The binder covers a largely helical surface of the Spirochaetota nucleoid-associated protein BWY50_00117, where leucine, isoleucine and methionine side chains lie among glutamines and lysines.

Target sequence: MNPFELLKNAQAIKEQMARMQDILPAIRATGNAGAGMVTITLNGKFTVVDIAIEEAATEDLETLQLLIQSAFNDASAKLQQKLQDEGLKAVSMMGQS

Starting minibinder, 85 residues: SSPEEVVARFFALVVKQGPPFLEYLLSLKPKDVTEEEVAKVVEQVESQGEFSDEILAVIPAEDADGNDVAIVLTEKEVRVVRLEQ

Predicted structure:
């Protein structure tokens, strides 16, 4: 690939990286466990922004710990998929120009 | 491939490698470079012999510790390699 094409590709990627930094804090993904008894919401920087635990989930500590793990892992998987989707969406918006 | 297709491939591969890798890439400080500078970095990366697939993009950057690195995109992967001075 010639240097001009390589430069254009690098510049396009740099621009998209900057866009992702701007939108990541606003991206949300919510995972749940126990039919919603525990929910955890992450933002695009993988920071926990909300945890909701129903009282029924607090009856047994060991069970609660498993539900929290499950909710977080579910949130993490959903966030990963959403980051992929948002990346594709941002590229589509570039093509409109 | 158009620049738009290259960007889509870049992010698909980065997301597939997981959130810690995306966060790491976004911590890097890409450099403004000329065609000549890109060509030199590509030649350096190719001489290291670490990539079997065609290089689609090279983004020279600086890491948080001040080291010179390159973000390298091929058809199959994204990696960060250290550049020698």
């Amino acid at each position: 690939m010639n240097p001009f094409e390589l430069l254009k590709n690098a510049q396009a990627i740099k621009e998209q990286m900057a866009r992702m930094q701007d939108i990541l804090p606003a991206i949300r993904a919510t995972g749940n466990a126990g039919a919603g008894m525990v929910t955890i919401t992450l933002n695009g920087k993988f920071t926990v922004v909300d945890i909701a635990i129903e009282e029924a989930a607090t009856e047994d500590l060991e069970t609660l710990q498993l539900l929290i793990q499950s909710a977080f892992n579910d949130a993490s998987a959903k966030l990963q998929q959403k980051l992929q989707d948002e990346g594709l969406k941002a590229v589509s918006m570039m093509g409109q120009s | 491939s158009s620049p738009e297709e290259v960007v889509a491939r870049f992010f698909a591969l980065v997301v597939k490698q997981g959130p810690p890798f995306l966060e790491y890439l976004l911590s890097l400080k890409p450099k403004d470079v000329t065609e000549e500078e890109v060509a030199k970095v590509v030649e350096q990366v190719e001489s290291q012999g670490e990539f079997s697939d065609e290089i689609l993009a090279v983004i020279p950057a600086e890491d948080a510790d001040g080291n010179d690195v390159a973000i390298v995109l091929t058809e199959k992967e994204v990696r960060v390699v250290r550049l020698e001075q």

Nothing here is measured: every structure and every change in binding is a computed prediction. Each mutant is compared with the template, the best design so far, which at first is the starting design. All mutations are in the binder.

Problem: Is the mutant with V38→H and I59→V worse at binding than the template?

Solution: No, it is predicted to be better. In helix 3, histidine rests on target L6 and L7, as valine does. In strand 1, the shorter V59 keeps target A10 and I13 but gives up K14, while binder V6 and L73 gain contact with target I13. Packing there may improve, though neither mutation can be credited alone. Both enter the template.

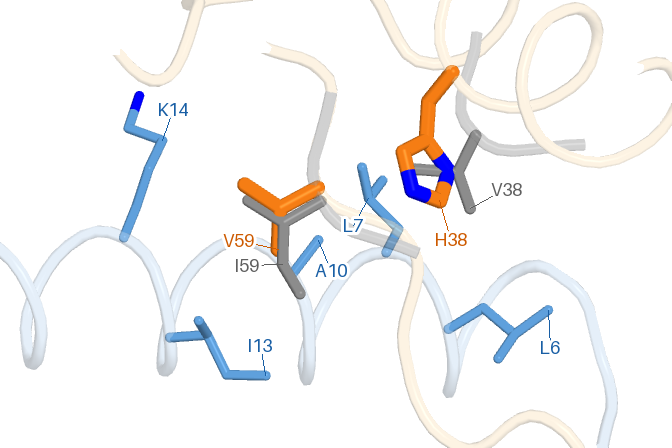
I59→V and V38→H, with old side chains gray, new ones orange, and target L6, L7, A10, I13 and K14 blue. Throughout, dashed lines are the polar contacts of just the one model drawn; the discussion ignores those that don't recur across predictions.

Problem: Estimate whether V7→Y with V59→L improves, impairs or maintains binding.

Solution: It likely maintains predicted binding. In helix 1, tyrosine trades target A12 for E15 and R19 and adds hydrogen bonding to Q16. Binder L59 reaches target K14. The added contacts bring no net gain, so the template stays.

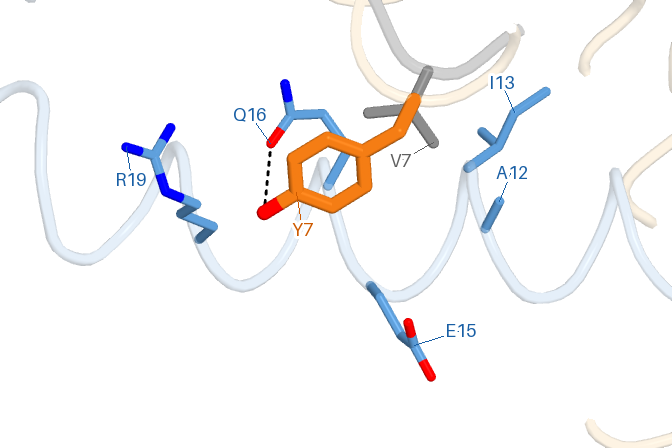
V7→Y beside target A12, I13, E15, Q16 and R19.

Problem: How should F11→V with E54→I rank against the template?

Solution: Level with it, by prediction. The helix 1 phenylalanine lies against target M20, E86 and G87, whereas valine meets Q16. Loop position 54 loses its faint contact with target M1. The ring seems dispensable here, but neither mutation is kept.

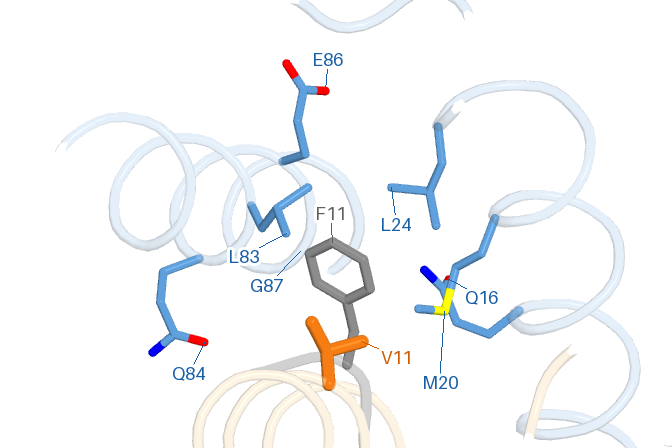
F11→V near target Q16, M20, E86 and G87.

Problem: Would you expect V14→M with L26→K to loosen the binder's hold?

Solution: Yes, the modelled hold loosens. Methionine in helix 1 settles on target M20, which valine only grazes. In helix 2, lysine keeps target M20 but loses leucine's packing and backbone hydrogen bond with Q21, and sits near target K45. Lost contact and repulsion between positive charges plausibly outweigh the gain, and the pair is dropped.

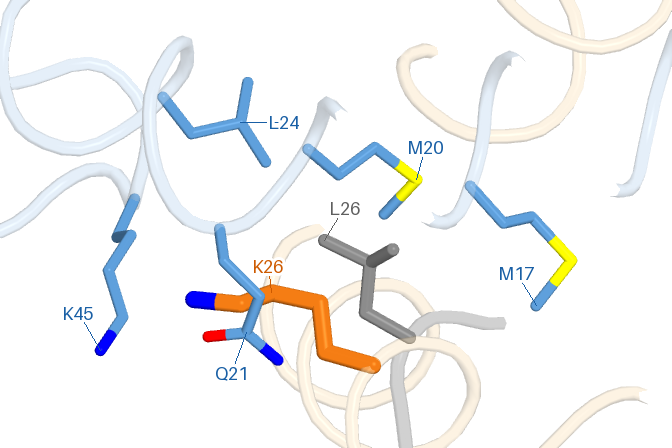
L26→K among target M17, M20, Q21, L24 and K45.

Problem: Tell me if V6→A with F11→L compromises binding.

Solution: No, predicted binding is intact. In helix 1, alanine keeps target N9 but falls short of I13. Leucine retains target M20 and exchanges E86 and G87 for Q16. Smaller nonpolar side chains appear adequate, and the template is unchanged.

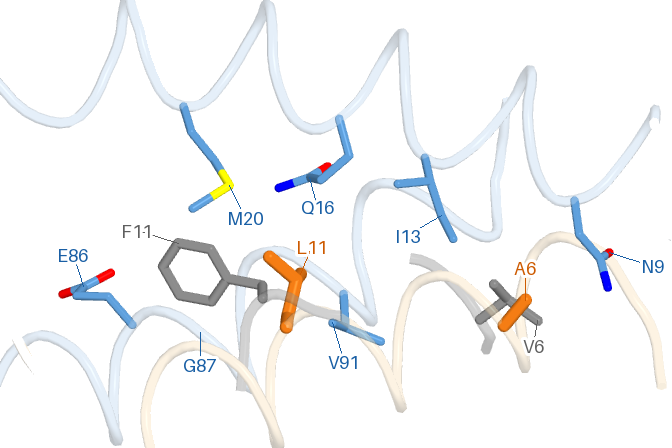
F11→L and V6→A with target N9, I13, Q16, M20, E86 and G87.

Problem: Does the mutant with V15→Y and E54→W bind worse than the template?

Solution: Yes, it is computed to be worse. Tyrosine in helix 1 keeps target L83 and Q84 and adds G87, but its backbone hydrogen bond moves from target Q80 to Q84. Binder W54 finds no lasting partner, and binder L26 loses target M20. The added bulk may unsettle nearby packing. Neither mutation is kept.

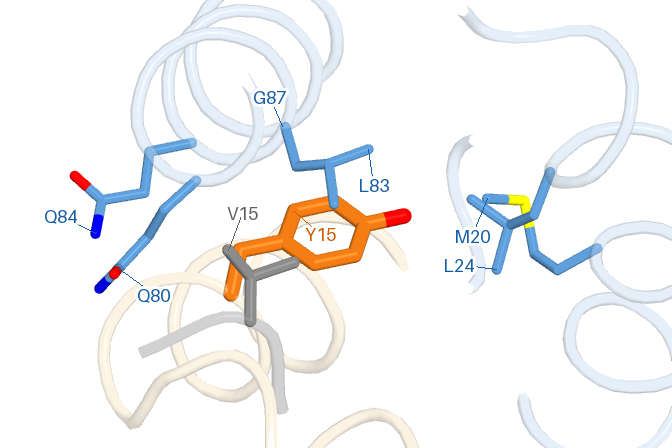
V15→Y facing target Q80, L83, Q84 and G87.

Problem: Does P3→E with H38→L improve, impair or maintain binding?

Solution: It is expected to maintain it. In helix 1, proline skims target N9 and A12, while glutamate lies against K8 and A12. Leucine covers target L6 and L7 just as histidine does, suggesting that this patch does not demand a ring. The template stays.

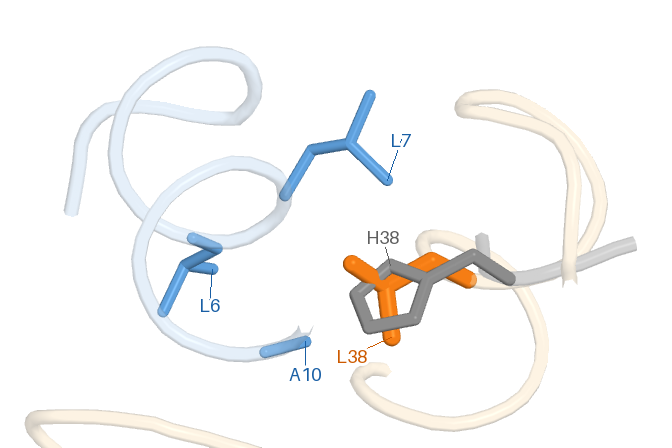
H38→L beside target L6, L7 and A10.

Problem: Where does F11→L with E23→Q rank against the template?

Solution: The prediction puts them level. Leucine again meets target Q16 and M20. In helix 2, where glutamate has no stable contact, glutamine forms a hydrogen bond to the backbone of target K45. The pair yields no net benefit and is set aside.

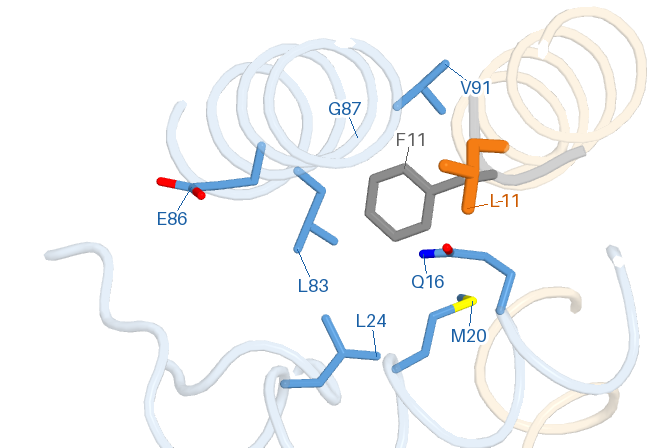
F11→L near target Q16, M20, E86 and G87.

Problem: Would V6→L with L56→Y loosen the hold?

Solution: No, the computed hold is unchanged. Leucine keeps valine's partners, target N9 and I13. Tyrosine in strand 1 adds target M1 and preserves the backbone hydrogen bond to N9, while binder L73 slips off target I13. The template remains.

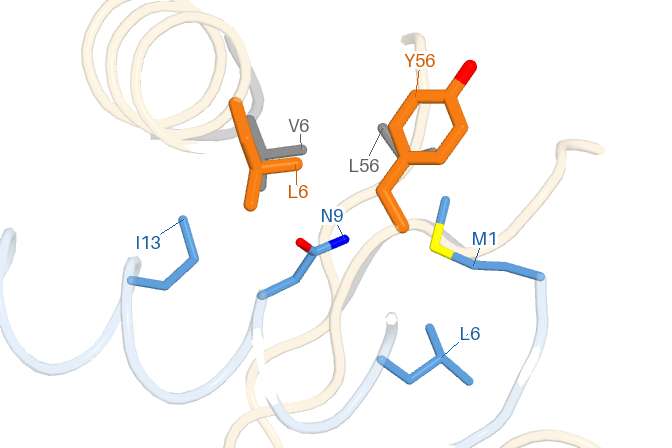
L56→Y and V6→L with target M1, L6, N9 and I13.

Problem: Tell me whether D32→E with I71→L weakens binding.

Solution: No, binding holds up in the model. The longer acid at loop position 32 preserves the salt bridge to target K14, and leucine in strand 2 takes isoleucine's place against target M17. Both conserve the chemistry, and neither is adopted.

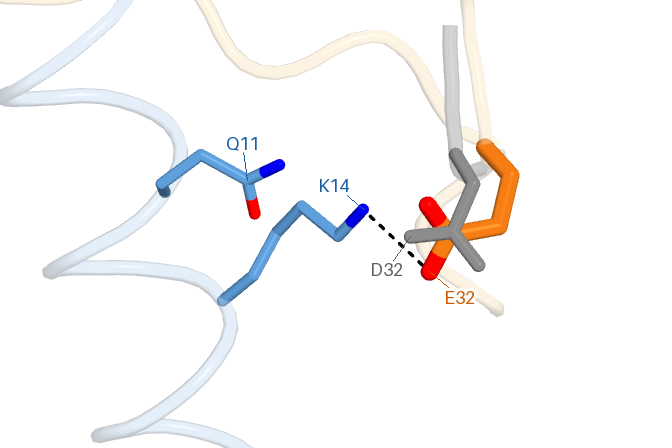
D32→E beside target Q11 and K14.

Problem: Is the mutant with E35→L and E54→Q a poorer binder than the template?

Solution: No, it is predicted to be equivalent. Leucine in helix 3 keeps target L7 and adds target P3, while glutamine, like glutamate, merely brushes target M1. A nonpolar side chain looks suited to the patch around target L7, yet the template is not displaced.

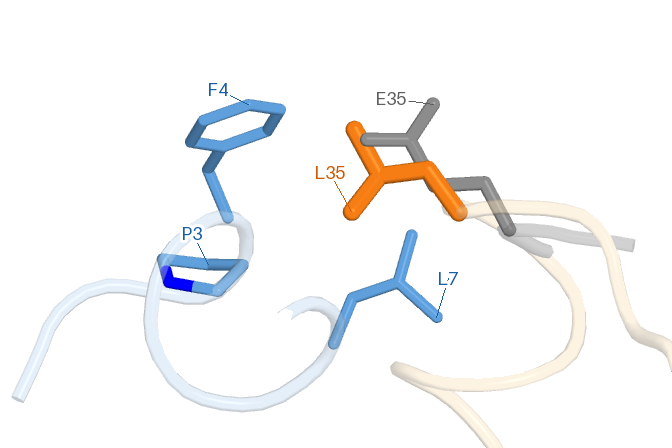
E35→L with target P3, F4 and L7.

Problem: Estimate the effect of E4→F with I55→F on binding.

Solution: Predicted binding is maintained. In helix 1, phenylalanine leans on target M94 as glutamate does. At loop position 55, old and new residues only graze target M1 and L6. Neither ring finds a new partner, and the template stays.

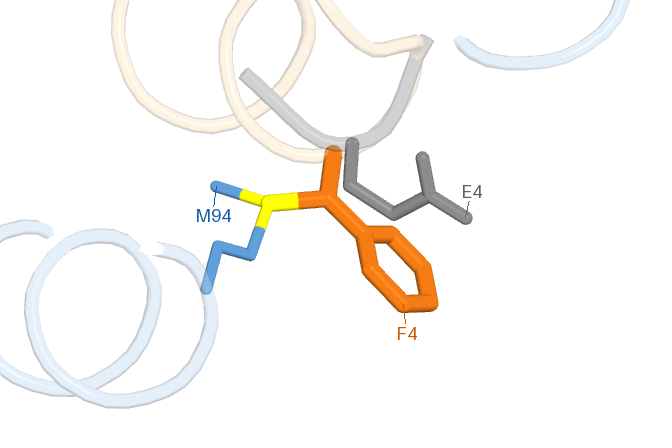
E4→F beside target M94.

Problem: How should D32→N with E35→L be ranked?

Solution: Level with the template, as computed. Asparagine replaces the salt bridge to target K14 with a hydrogen bond, and leucine extends from target L7 to target P3 and F4. Either a neutral polar partner suffices for the lysine, or the extra packing offsets a loss. Neither mutation goes forward.

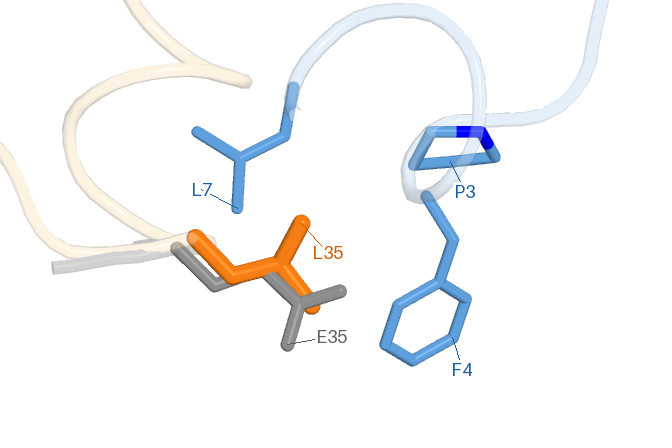
E35→L facing target P3, F4 and L7.

Problem: Would you expect L56→V with L73→M to loosen the grip?

Solution: No, the predicted grip is the same. Valine retains the hydrogen bond to target N9, understandably, since that bond uses the backbone. In strand 2, methionine touches target I13 more lightly than leucine does. The template stands.

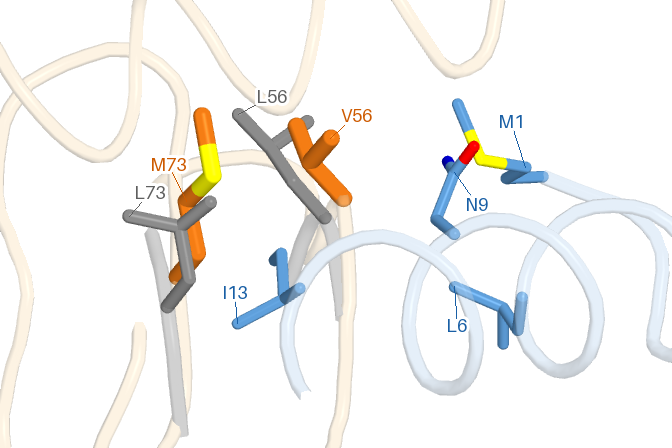
L56→V and L73→M with target M1, L6, N9 and I13.

Problem: Tell me if V15→A with V59→S compromises binding.

Solution: Yes, predicted binding suffers. Alanine keeps target Q84 but loses L83 and the backbone hydrogen bond to Q80. Serine keeps target A10 but loses I13, as does binder L73. Both mutations remove nonpolar surface, so either could be responsible, and both are discarded.

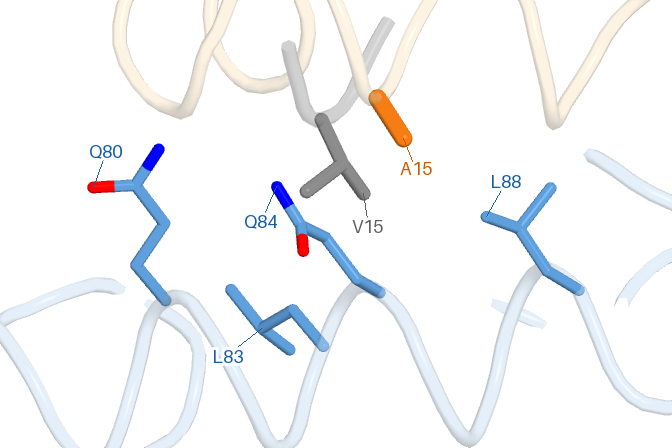
V15→A near target Q80, L83, Q84 and L88.

Problem: Is the mutant with A8→E and E23→Q worse at binding than the template?

Solution: No, it is modelled as better. In helix 1, alanine's contact with target V91 gives way to glutamate lying against target L88, which binder F11 now also touches. Glutamine rests on target F46 and hydrogen-bonds to the backbone of K45 and F46. Its amide can donate hydrogen bonds, which a charged glutamate cannot. Yet E23→Q gives no gain alongside F11→L, and A8→E is never tried alone, so the credit belongs to the pair. Both join the template.

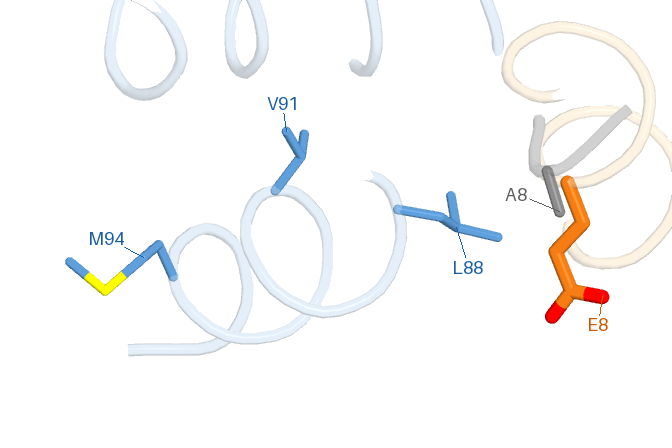
A8→E beside target L88, V91 and M94.

Problem: Estimate whether S2→Q with P30→R improves, impairs or maintains binding.

Solution: It is predicted to impair binding severely. Loop position 2 shifts its glancing contact from target N9 to M1 and E5. Arginine keeps proline's partners, target K14 and M17, and adds a hydrogen bond to Q21. Elsewhere, binder F11 loses target L88 and binder L22 loses target F46, though other contacts form. These exchanges hardly explain so large a drop; perhaps proline's rigidity holds its loop in shape. The template stays.

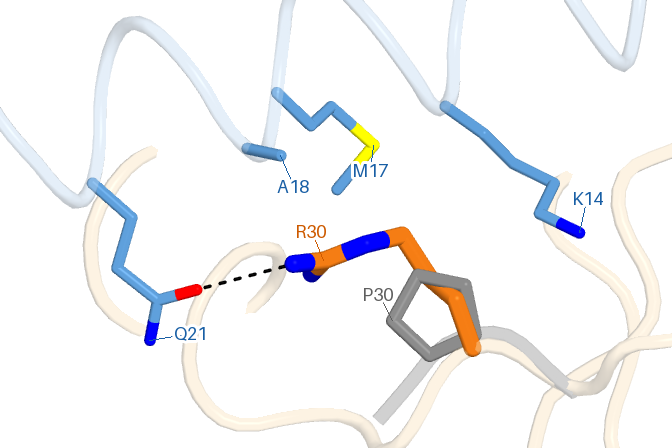
P30→R among target K14, M17, A18 and Q21.

Problem: How should L26→N with E35→F rank against the template?

Solution: Far below it, by prediction. Asparagine keeps the backbone hydrogen bond to target Q21 but loses leucine's packing against M20, Q21 and K45. Binder contacts with target F46 and L83 also thin out. Phenylalanine spreads from target L7 onto target P3 and F4, much as the tolerated leucine does. Suspicion therefore falls on the polar residue at binder position 26, although it is not tested alone. The pair is dropped.

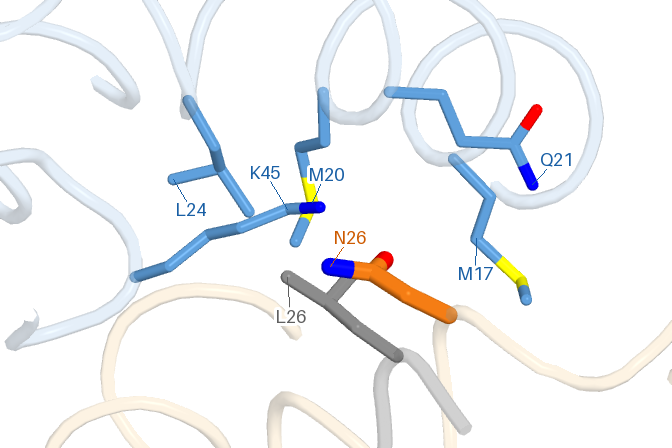
L26→N among target M17, M20, Q21, L24 and K45.

Problem: Would you expect F10→W with G18→P to loosen the hold?

Solution: Yes, it loosens in the model. Tryptophan in helix 1 keeps target I13 and M17 and adds a hydrogen bond to Q16, while proline loses glycine's faint contact with target Q80. Binder V6, E8 and L26 part from target I13, L88 and M20, respectively. The larger ring or the stiffer loop may shift the helices. Neither mutation is kept.

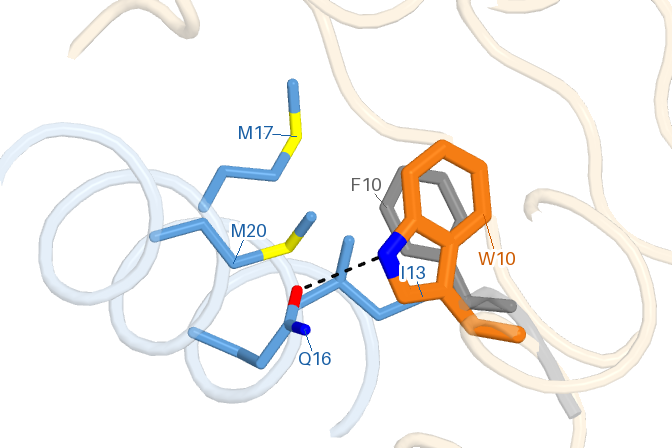
F10→W beside target I13, Q16, M17 and M20.

The best design overall carries A8→E, E23→Q, V38→H and I59→V, and is predicted to bind far better than the starting design.

Final sequence: SSPEEVVERFFALVVKQGPPFLQYLLSLKPKDVTEEEHAKVVEQVESQGEFSDEILAVVPAEDADGNDVAIVLTEKEVRVVRLEQ

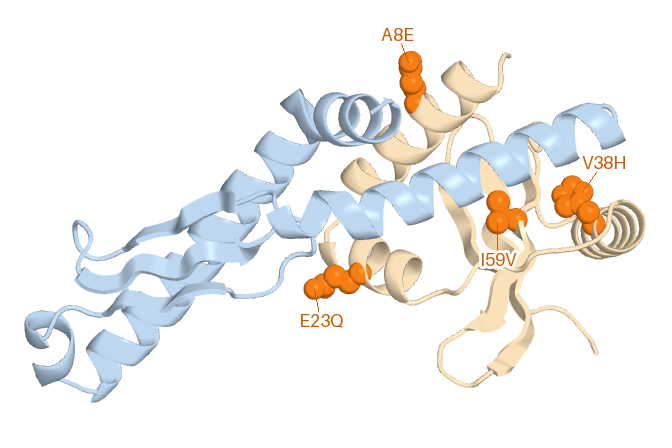
The final complex, with the target pale blue, the binder pale orange and side chains that differ from the start as orange spheres.

What does this target want from a binder? The predictions favor well-fitted nonpolar cover for its helices: binder F10, V59, I71 and L73 over target A10, I13 and M17, binder V15 against target L83 and Q84, and binder L26 against target M20 and Q21. Histidine or leucine at binder position 38 suits target L6 and L7. They also favor binder E8 and Q23 together, the first lying on target L88 and the second offering an amide to the backbone of target K45 and F46. Binder position 32 can meet target K14 with an acid or an amide, and positions 6, 11 and 56 accept a range of hydrophobic side chains.

The predictions disfavor mutants with a charged or polar residue at binder position 26, a much larger or smaller one at 15, serine at 59, arginine for the proline at 30, or tryptophan at 10 with proline at 18. Each warning rests on paired mutations. On the whole, they favor preserving the existing packing over simply adding bulk or hydrogen bonds.